Mutating a nanobody against Streptomyces PCP

Target, PCP from Streptomyces: MDTSTSTGDQELRAQVRDAVAQLLGTAPGEIPDDANLILLGLGSLEVMRLSSRWRRGGFPVDFDSLLSDPTVTGFSRALAEAKARSETTGGAA

Starting nanobody: QVQLQESGGGLVQAGGSLRLSCAASERSSSIRAVGWFRQGPGKEREFAAAILLIGGRTYYADSVKGRFTISRDNDKNTVYLQMNSLKPDDTAVYYCAARKSALVPTLFEESRYAYWGQGTQVTVSS

Predicted structure:
Amino acid sequence: MDTSTSTGDQELRAQVRDAVAQLLGTAPGEIPDDANLILLGLGSLEVMRLSSRWRRGGFPVDFDSLLSDPTVTGFSRALAEAKARSETTGGAA
Amino acid sequence: QVQLQESGGGLVQAGGSLRLSCAASERSSSIRAVGWFRQGPGKEREFAAAILLIGGRTYYADSVKGRFTISRDNDKNTVYLQMNSLKPDDTAVYYCAARKSALVPTLFEESRYAYWGQGTQVTVSS
Repeated sequence: MDTSTSTGDQELRAQVRDAVAQLLGTAPGEIPDDANLILLGLGSLEVMRLSSRWRRGGFPVDFDSLLSDPTVTGFSRALAEAKARSETTGGAA
Repeated sequence: QVQLQESGGGLVQAGGSLRLSCAASERSSSIRAVGWFRQGPGKEREFAAAILLIGGRTYYADSVKGRFTISRDNDKNTVYLQMNSLKPDDTAVYYCAARKSALVPTLFEESRYAYWGQGTQVTVSS
């Protein structure tokens, strides 16, 4: 149980884990939060598709920002930060 | 149901080359990786090579690195194993196998592969 983050952060982390697990064809529980997803088998095309999907969903993340820390933790942080910026500045990522 | 068919096995002298093919009966969006395993006389079946179908990254057992190359032809639904500099120790039945996961640390685990070919014999004479 994640006691160090808000409910919204827990939901983002769960969404990231589920999306990555689906792309890898594996169970979410097999993906450690801090494992390098590229080394686990996630491809750059899949990261690009995730960034596009998340941008359409209101999380204006950049492909490069996802690749700078390609972990469940890193993706979740990028999503949370992108959402926070868009809510305070009118959505410029 | 995906069915796999190996071909290209045979008898070859040490130092020679062979190319194995693994043709799939149909394209399946749930397949994430294809691997080659081999079983030598009196030995357990062991991992040889694998390719991730998205992105094309390849992985090899230490015993075959530098000599074997796995590749794919997306249009033909076929994966190849090019085997060069063959040694008598490479004598084995070679199996192709397909799996639904791209999870790299488990690529050597046979139990993770959902579909298997019947195998093709490779014999390397000295």

The site on the target is Q22 to T26, E30, I38 to G43, L45 and E46, a leucine-rich mix of helix and loop. The nanobody meets it through all three CDRs, with positions numbered sequentially along each chain rather than by an antibody scheme. All structures and binding outcomes here are computational predictions, not experimental measurements. The starting nanobody is the first lead.

The first mutant is K100R/L103E, both in CDR3. K100 grazes target L24 and G25, and L103 lies against target E30 and L40. The short version: likely far worse binding. No reliable pose emerges. E103 would put a negative charge beside E30 and take a hydrophobic partner from L40, which is a plausible cause, though K100R may contribute.

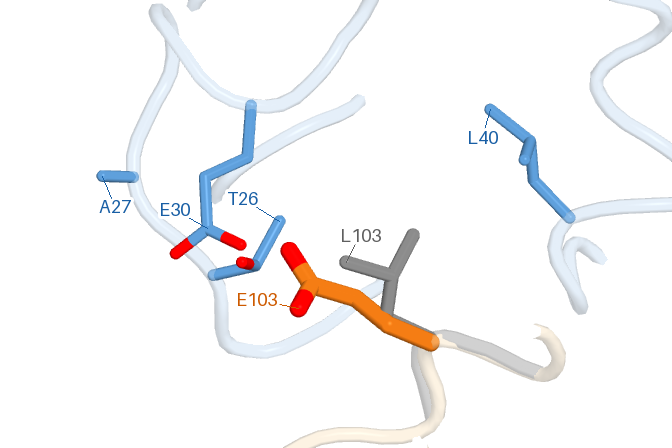
L103E laid onto the lead's pose near target T26, E30 and L40, with the old side chain gray, the new one orange and the target blue. Dashes in these pictures mark polar contacts in a single prediction; the discussion ignores those that don't recur across predictions.

Next is R57S/L103I. R57, in CDR2, rests on target G41 and hydrogen-bonds to the backbone of I38, G41 and L42, while L103 covers E30 and L40. With this pair present, the binder's hold is predicted to loosen sharply. The model cannot place the mutant with confidence. Serine is presumably too short to replace arginine's spread of hydrogen bonds, and isoleucine's early branch may also fit poorly.

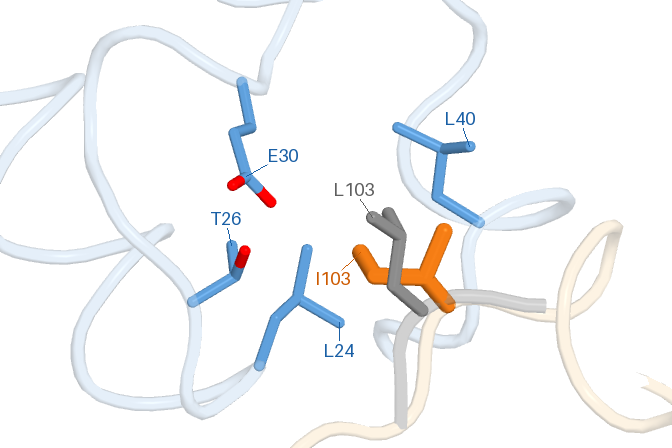
L103I with target L24, T26, E30 and L40.

R32K/I54V changes R32 in CDR1, which hydrogen-bonds to the backbone of target Q22 and L23, and I54 in CDR2, which leans on target E46. Versus the current lead, this is probably an equally good binder, and it is not kept. K32 only brushes L23 and L24, while V54 still meets E46. The R32 hydrogen bonds appear dispensable.

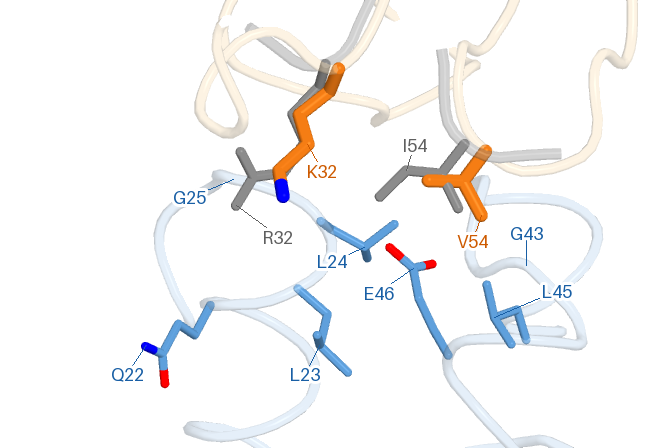
R32K/I54V with target Q22, L23, L24 and E46.

In A102L/L103M, the original A102 sits against target L24 and shares a backbone hydrogen bond with it, and L103 touches E30 and L40. In short, binding is likely much worse. There is no dependable pose to inspect. Where two backbones come this close, a leucine at 102 may lack room, although the methionine's share is unknown.

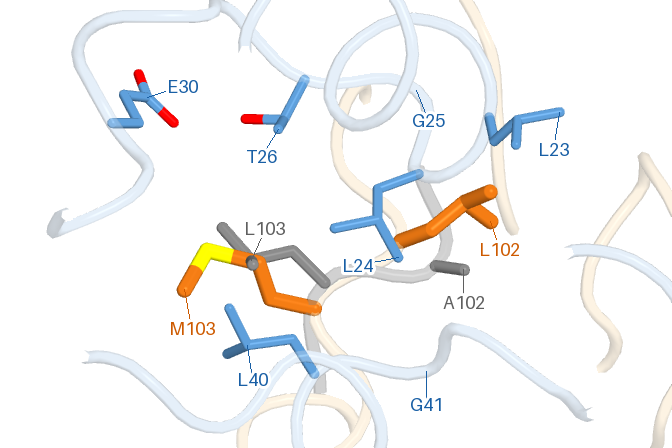
A102L/L103M with target L24, G25, E30 and L40.

S101W/L103T replaces S101, which skims target L24, G25 and T26, along with the leucine on E30 and L40. Given these mutations, the modelled grip weakens greatly. The placement is again uncertain. Tryptophan could crowd the target loop, and threonine offers L40 less nonpolar surface than leucine does.

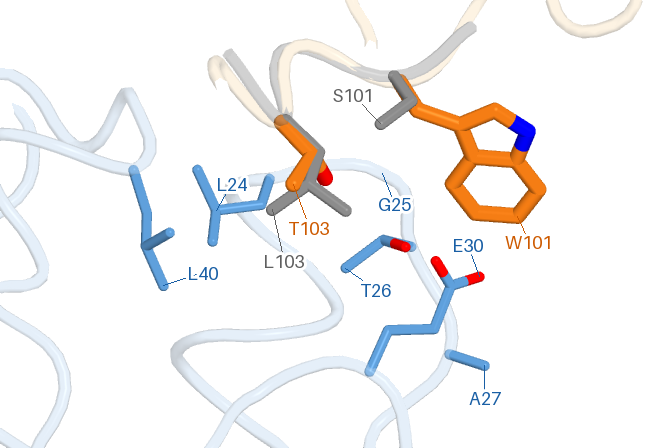
S101W/L103T laid onto the lead's pose near target L24, G25, T26, E30 and L40.

R57L/L103V/R112N alters the arginine bonded to the target's I38, G41 and L42 backbone, the leucine on L40, and R112 in CDR3, which forms a salt bridge with target E30. Against the current lead, it is probably a far weaker binder. No convincing complex forms in the model. A leucine side chain cannot donate hydrogen bonds, asparagine has no charge for E30, and valine is shorter than leucine, so any of them could be responsible.

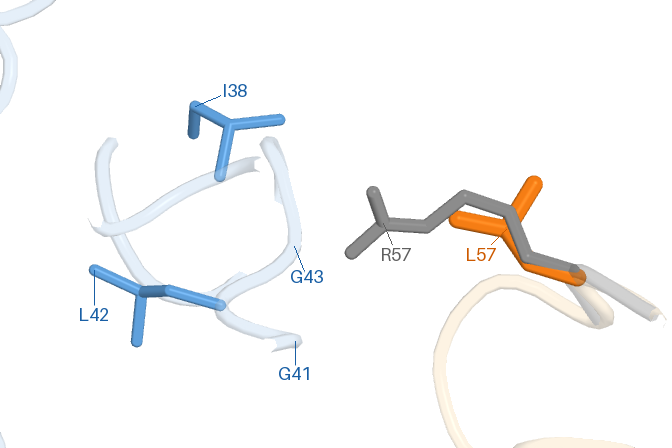
R57L laid onto the lead's pose near target I38, G41, L42 and G43.

L103F/E109K pairs another change to the leucine on target E30 and L40 with one at CDR3's E109, which has no stable contact. In brief, binding is likely better, and this becomes the current lead. F103 keeps E30 and L40 and also reaches T26. Binder S101 now lies on target G25 and hydrogen-bonds to its backbone, while R32 loses its bond to Q22. K109 stays clear of the target. The broad ring probably covers this patch more fully, though an indirect effect of the charge reversal cannot be excluded.

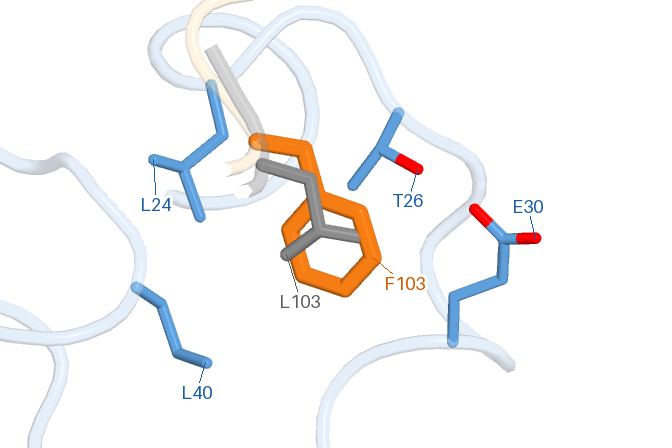
L103F with target L24, T26, E30 and L40.

I54Y/F103M exchanges the isoleucine on target E46 and the ring on T26, E30 and L40. With both in place, the hold is expected to loosen. Y54 still lies on E46, and M103 touches L24, T26 and L40 but not E30. Binder S101 loses its hydrogen bonds to the L24 and G25 backbone, and R57 no longer presses on I38. A flexible methionine may brace CDR3 less well than the ring does.

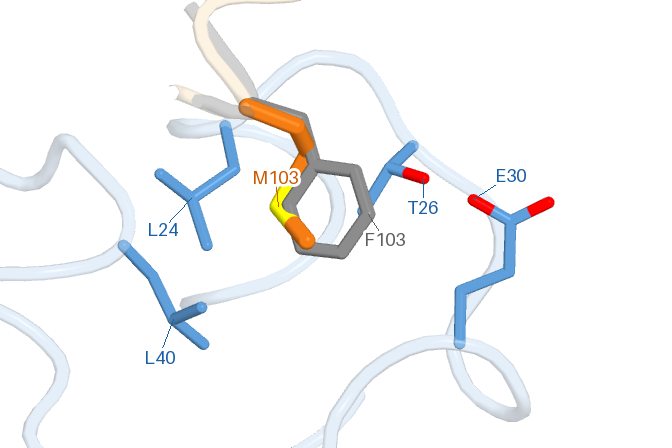
F103M with target L24, T26, E30 and L40.

In R32K/F108G, R32 by now only grazes target L23 and E46, and F108 in CDR3 makes no lasting contact. Compared with the current lead, this is probably the stronger binder, and it takes over. K32 lightly touches Q22, L23, L24 and E46, and G108 stays off the target. The contacts do not explain the gain. R32K was earlier part of a neutral pair, so F108G may matter, perhaps through loop shape, but it is never tested alone.

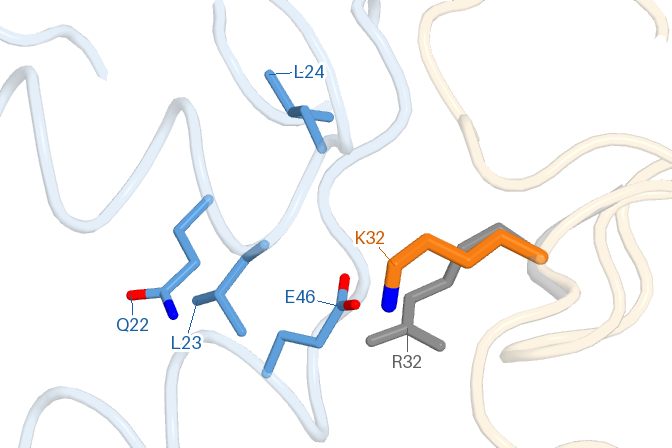
R32K with target Q22, L23, L24 and E46.

K32I/K100S replaces two lysines at the rim, K32 brushing target Q22 to L24 and E46, and K100 brushing L24 and G25. The upshot is likely far worse binding. Neither new residue holds a contact. Binder F103 gains a backbone hydrogen bond with L24, but I54 leaves E46 and R57 loses its bond to L42. Long, positive side chains may help seat the binder on this acidic target even when they touch it only lightly.

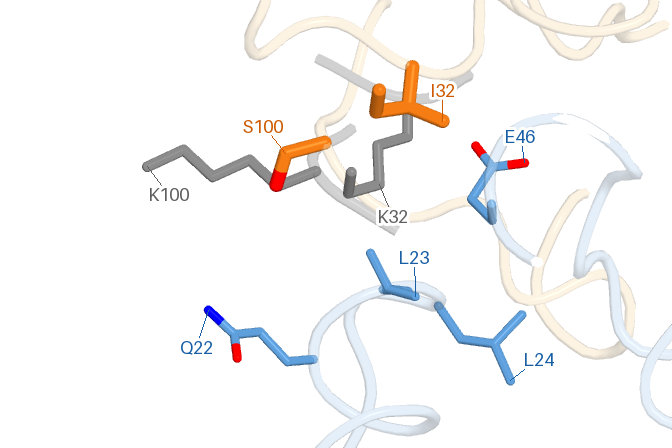
K32I/K100S with target Q22, L23, L24 and E46.

K32V/I54H/S101I changes the same rim lysine, the isoleucine on target E46, and S101, which hydrogen-bonds to the L24 and G25 backbone. Provided these are present, the predicted hold slackens a great deal. V32 and H54 make no steady contact, and I101 lies on G25 without the hydrogen bonds. Binder A102 and F103 settle against L24, F103 with a backbone bond, but the R57 bond to L42 and the R112 salt bridge to E30 disappear. The added nonpolar contact seems a poor trade for the polar links.

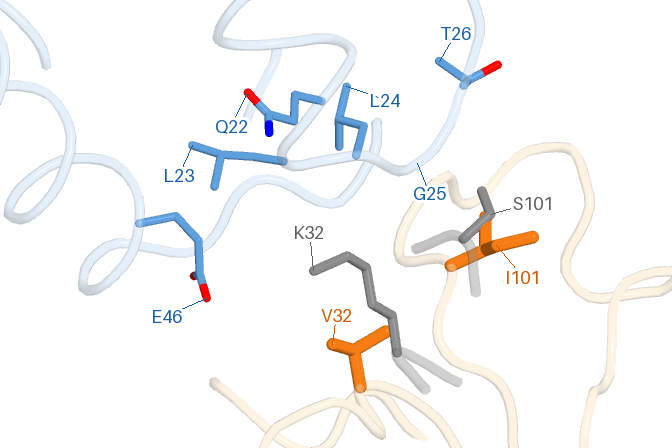
S101I/K32V with target L23, L24, G25 and E46.

L52K/S101I/F103I involves CDR2's L52, which rests on target G41, the serine bonded to L24 and G25, and the ring on T26, E30 and L40. Beside the current lead, it is probably much weaker. The model finds no trustworthy pose. The serine hydroxyl and the ring go together, and a charge arrives beside G41, so the cause cannot be singled out.

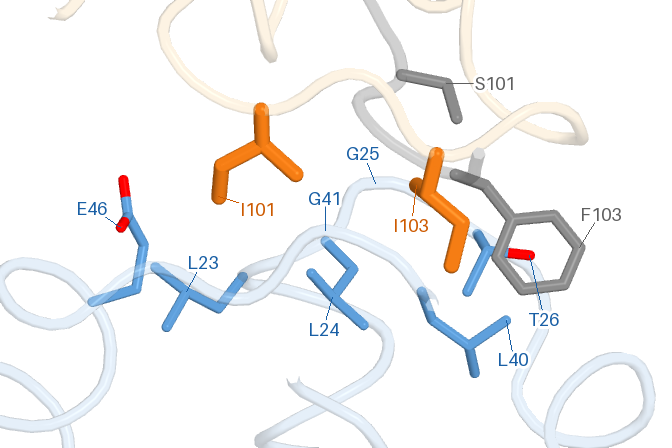
F103I/S101I with target L24, G25, T26 and L40.

K32E/I54L/R112Y replaces the lysine near target Q22 to L24 and E46, the isoleucine on E46, and the arginine paired with E30. Put briefly, binding is likely far worse. No pose is well supported. E32 could repel E46, and tyrosine cannot form the salt bridge, so unfavorable charge is a reasonable guess.

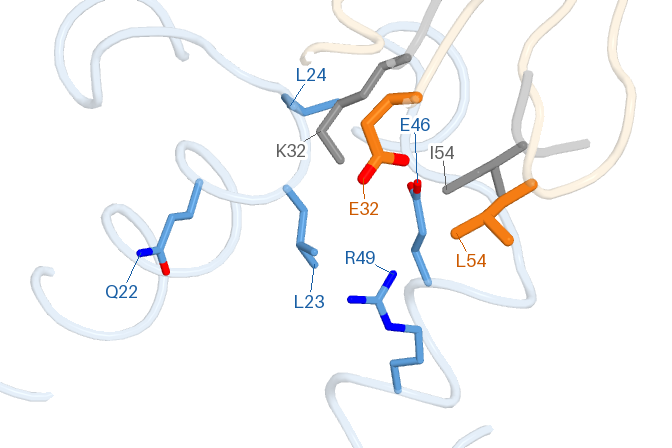
K32E/I54L with target Q22, L23, L24 and E46.

I54F/F103L swaps the isoleucine on target E46 for a ring and returns the ring on T26, E30 and L40 to leucine. With these changes, the computed hold loosens markedly. F54 touches L45 as well as E46, and binder K32 settles on L24 and G25. However, L103 misses T26, and S101 no longer lies against G25. This reverses gains seen with F103 and supports its value, though bulk at 54 may also cost something.

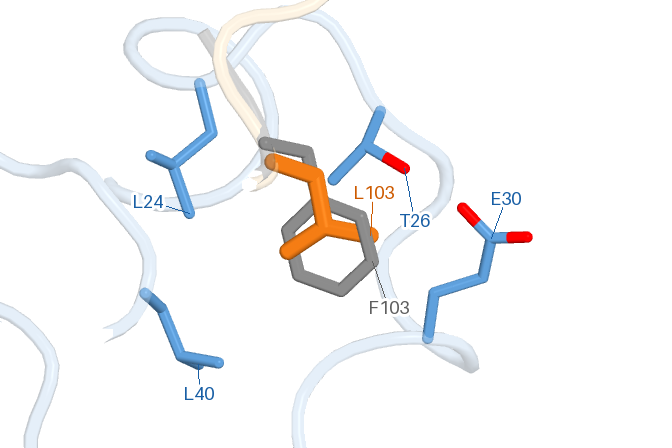
F103L with target L24, T26, E30 and L40.

F103L/P105E/R112K changes that ring again, together with P105 on target L40 and R112 opposite E30. Relative to the current lead, it is probably a far weaker binder. Its position on the target is unresolved. Lysine keeps the positive charge, but glutamate at 105 removes proline's rigidity and puts a charge against a leucine, which could compound the loss of the ring.

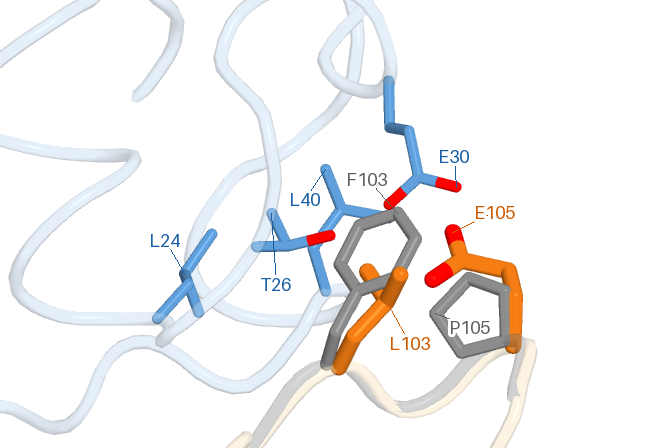
F103L/P105E laid onto the lead's pose near target L24, T26, E30 and L40.

In S28D/I54S/S111E, I54 leans on target E46, while S28 in CDR1 and S111 in CDR3 have no regular contact. The short version: likely better binding, and this is the new lead. S54 hydrogen-bonds to E46, and D28 and E111 remain off the target. A hydroxyl suits a carboxylate better than a hydrocarbon does, making I54S the most direct explanation, although the three mutations are not separated.

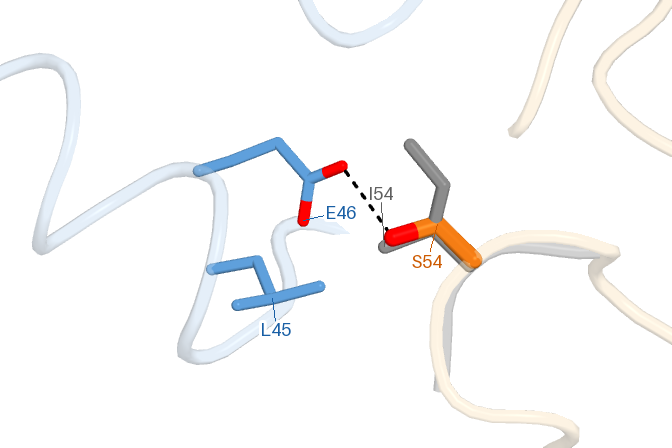
I54S with target L45 and E46.

S101V/V104A alters the serine bonded to target L24 and G25, and V104, which rests on target L40 and shares a backbone hydrogen bond with it. Once both are in, the hold is predicted to weaken sharply. A104 keeps both kinds of contact, but V101 touches G25 without hydrogen bonding. Binder L52 meets G41, A102 meets L24, and Y59 bonds to the L39 backbone, yet R57 loses its bonds to I38, G41 and L42. Changes in CDR3 appear to shift the binder enough to disturb CDR2.

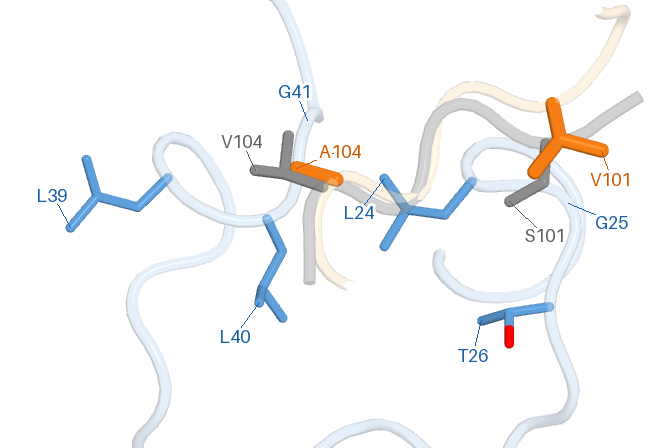
V104A/S101V with target L24, G25, L39 and L40.

S54P/S101T/R112L replaces the serine bonded to target E46, the serine bonded to L24 and G25, and the arginine paired with E30. Versus the current lead, it is probably much the weaker binder. P54 and L112 make no steady contact, and T101 lies against L24 and G25 without hydrogen bonding, despite its hydroxyl. Binder R57 also loses its bonds to G41 and L42, and A102 its bond to L24. Removing so much polar anchoring likely unseats the interface.

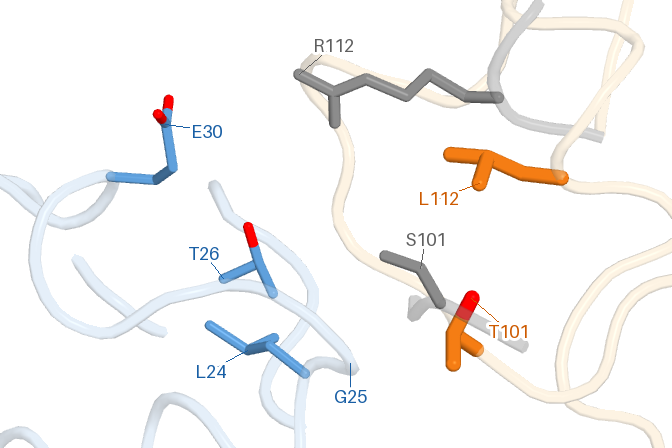
S101T/R112L with target L24, G25, T26 and E30.

The best design overall is the S28D/I54S/S111E mutant, which also carries L103F/E109K and R32K/F108G. It is predicted to bind far better than the starting nanobody, with a confidently modelled interface.

Final nanobody: QVQLQESGGGLVQAGGSLRLSCAASERDSSIKAVGWFRQGPGKEREFAAAILLSGGRTYYADSVKGRFTISRDNDKNTVYLQMNSLKPDDTAVYYCAARKSAFVPTLGKEERYAYWGQGTQVTVSS

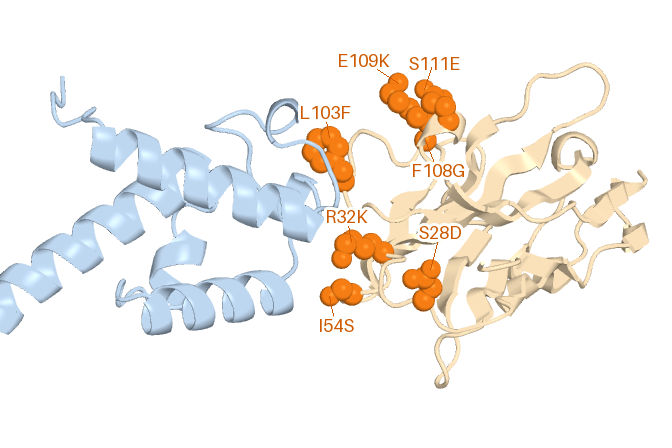
The final complex, with the target pale blue, the binder pale orange and side chains that differ from the start as orange spheres.

The predictions favor a binder that hydrogen-bonds to this target's exposed backbone and covers L40. In CDR3, that means serine at 101 for the L24 and G25 backbone, a small alanine at 102 beside L24, phenylalanine at 103 across T26, E30 and L40, valine and proline at 104 and 105 on L40, and arginine at 112 for E30. In CDR2, they favor arginine at 57 for the I38, G41 and L42 backbone and a small hydrogen-bond donor, serine, at 54 for E46. Long, positive side chains seem to suit rim positions 32 and 100.

The predictions disfavor branched or bulky residues at 101, a larger residue at 102, smaller or nonaromatic ones at 103, rings at 54, acids at 32, 103 or 105, and replacement of R57 or R112. Since every mutant combines several mutations, these preferences are inferred from patterns across the series.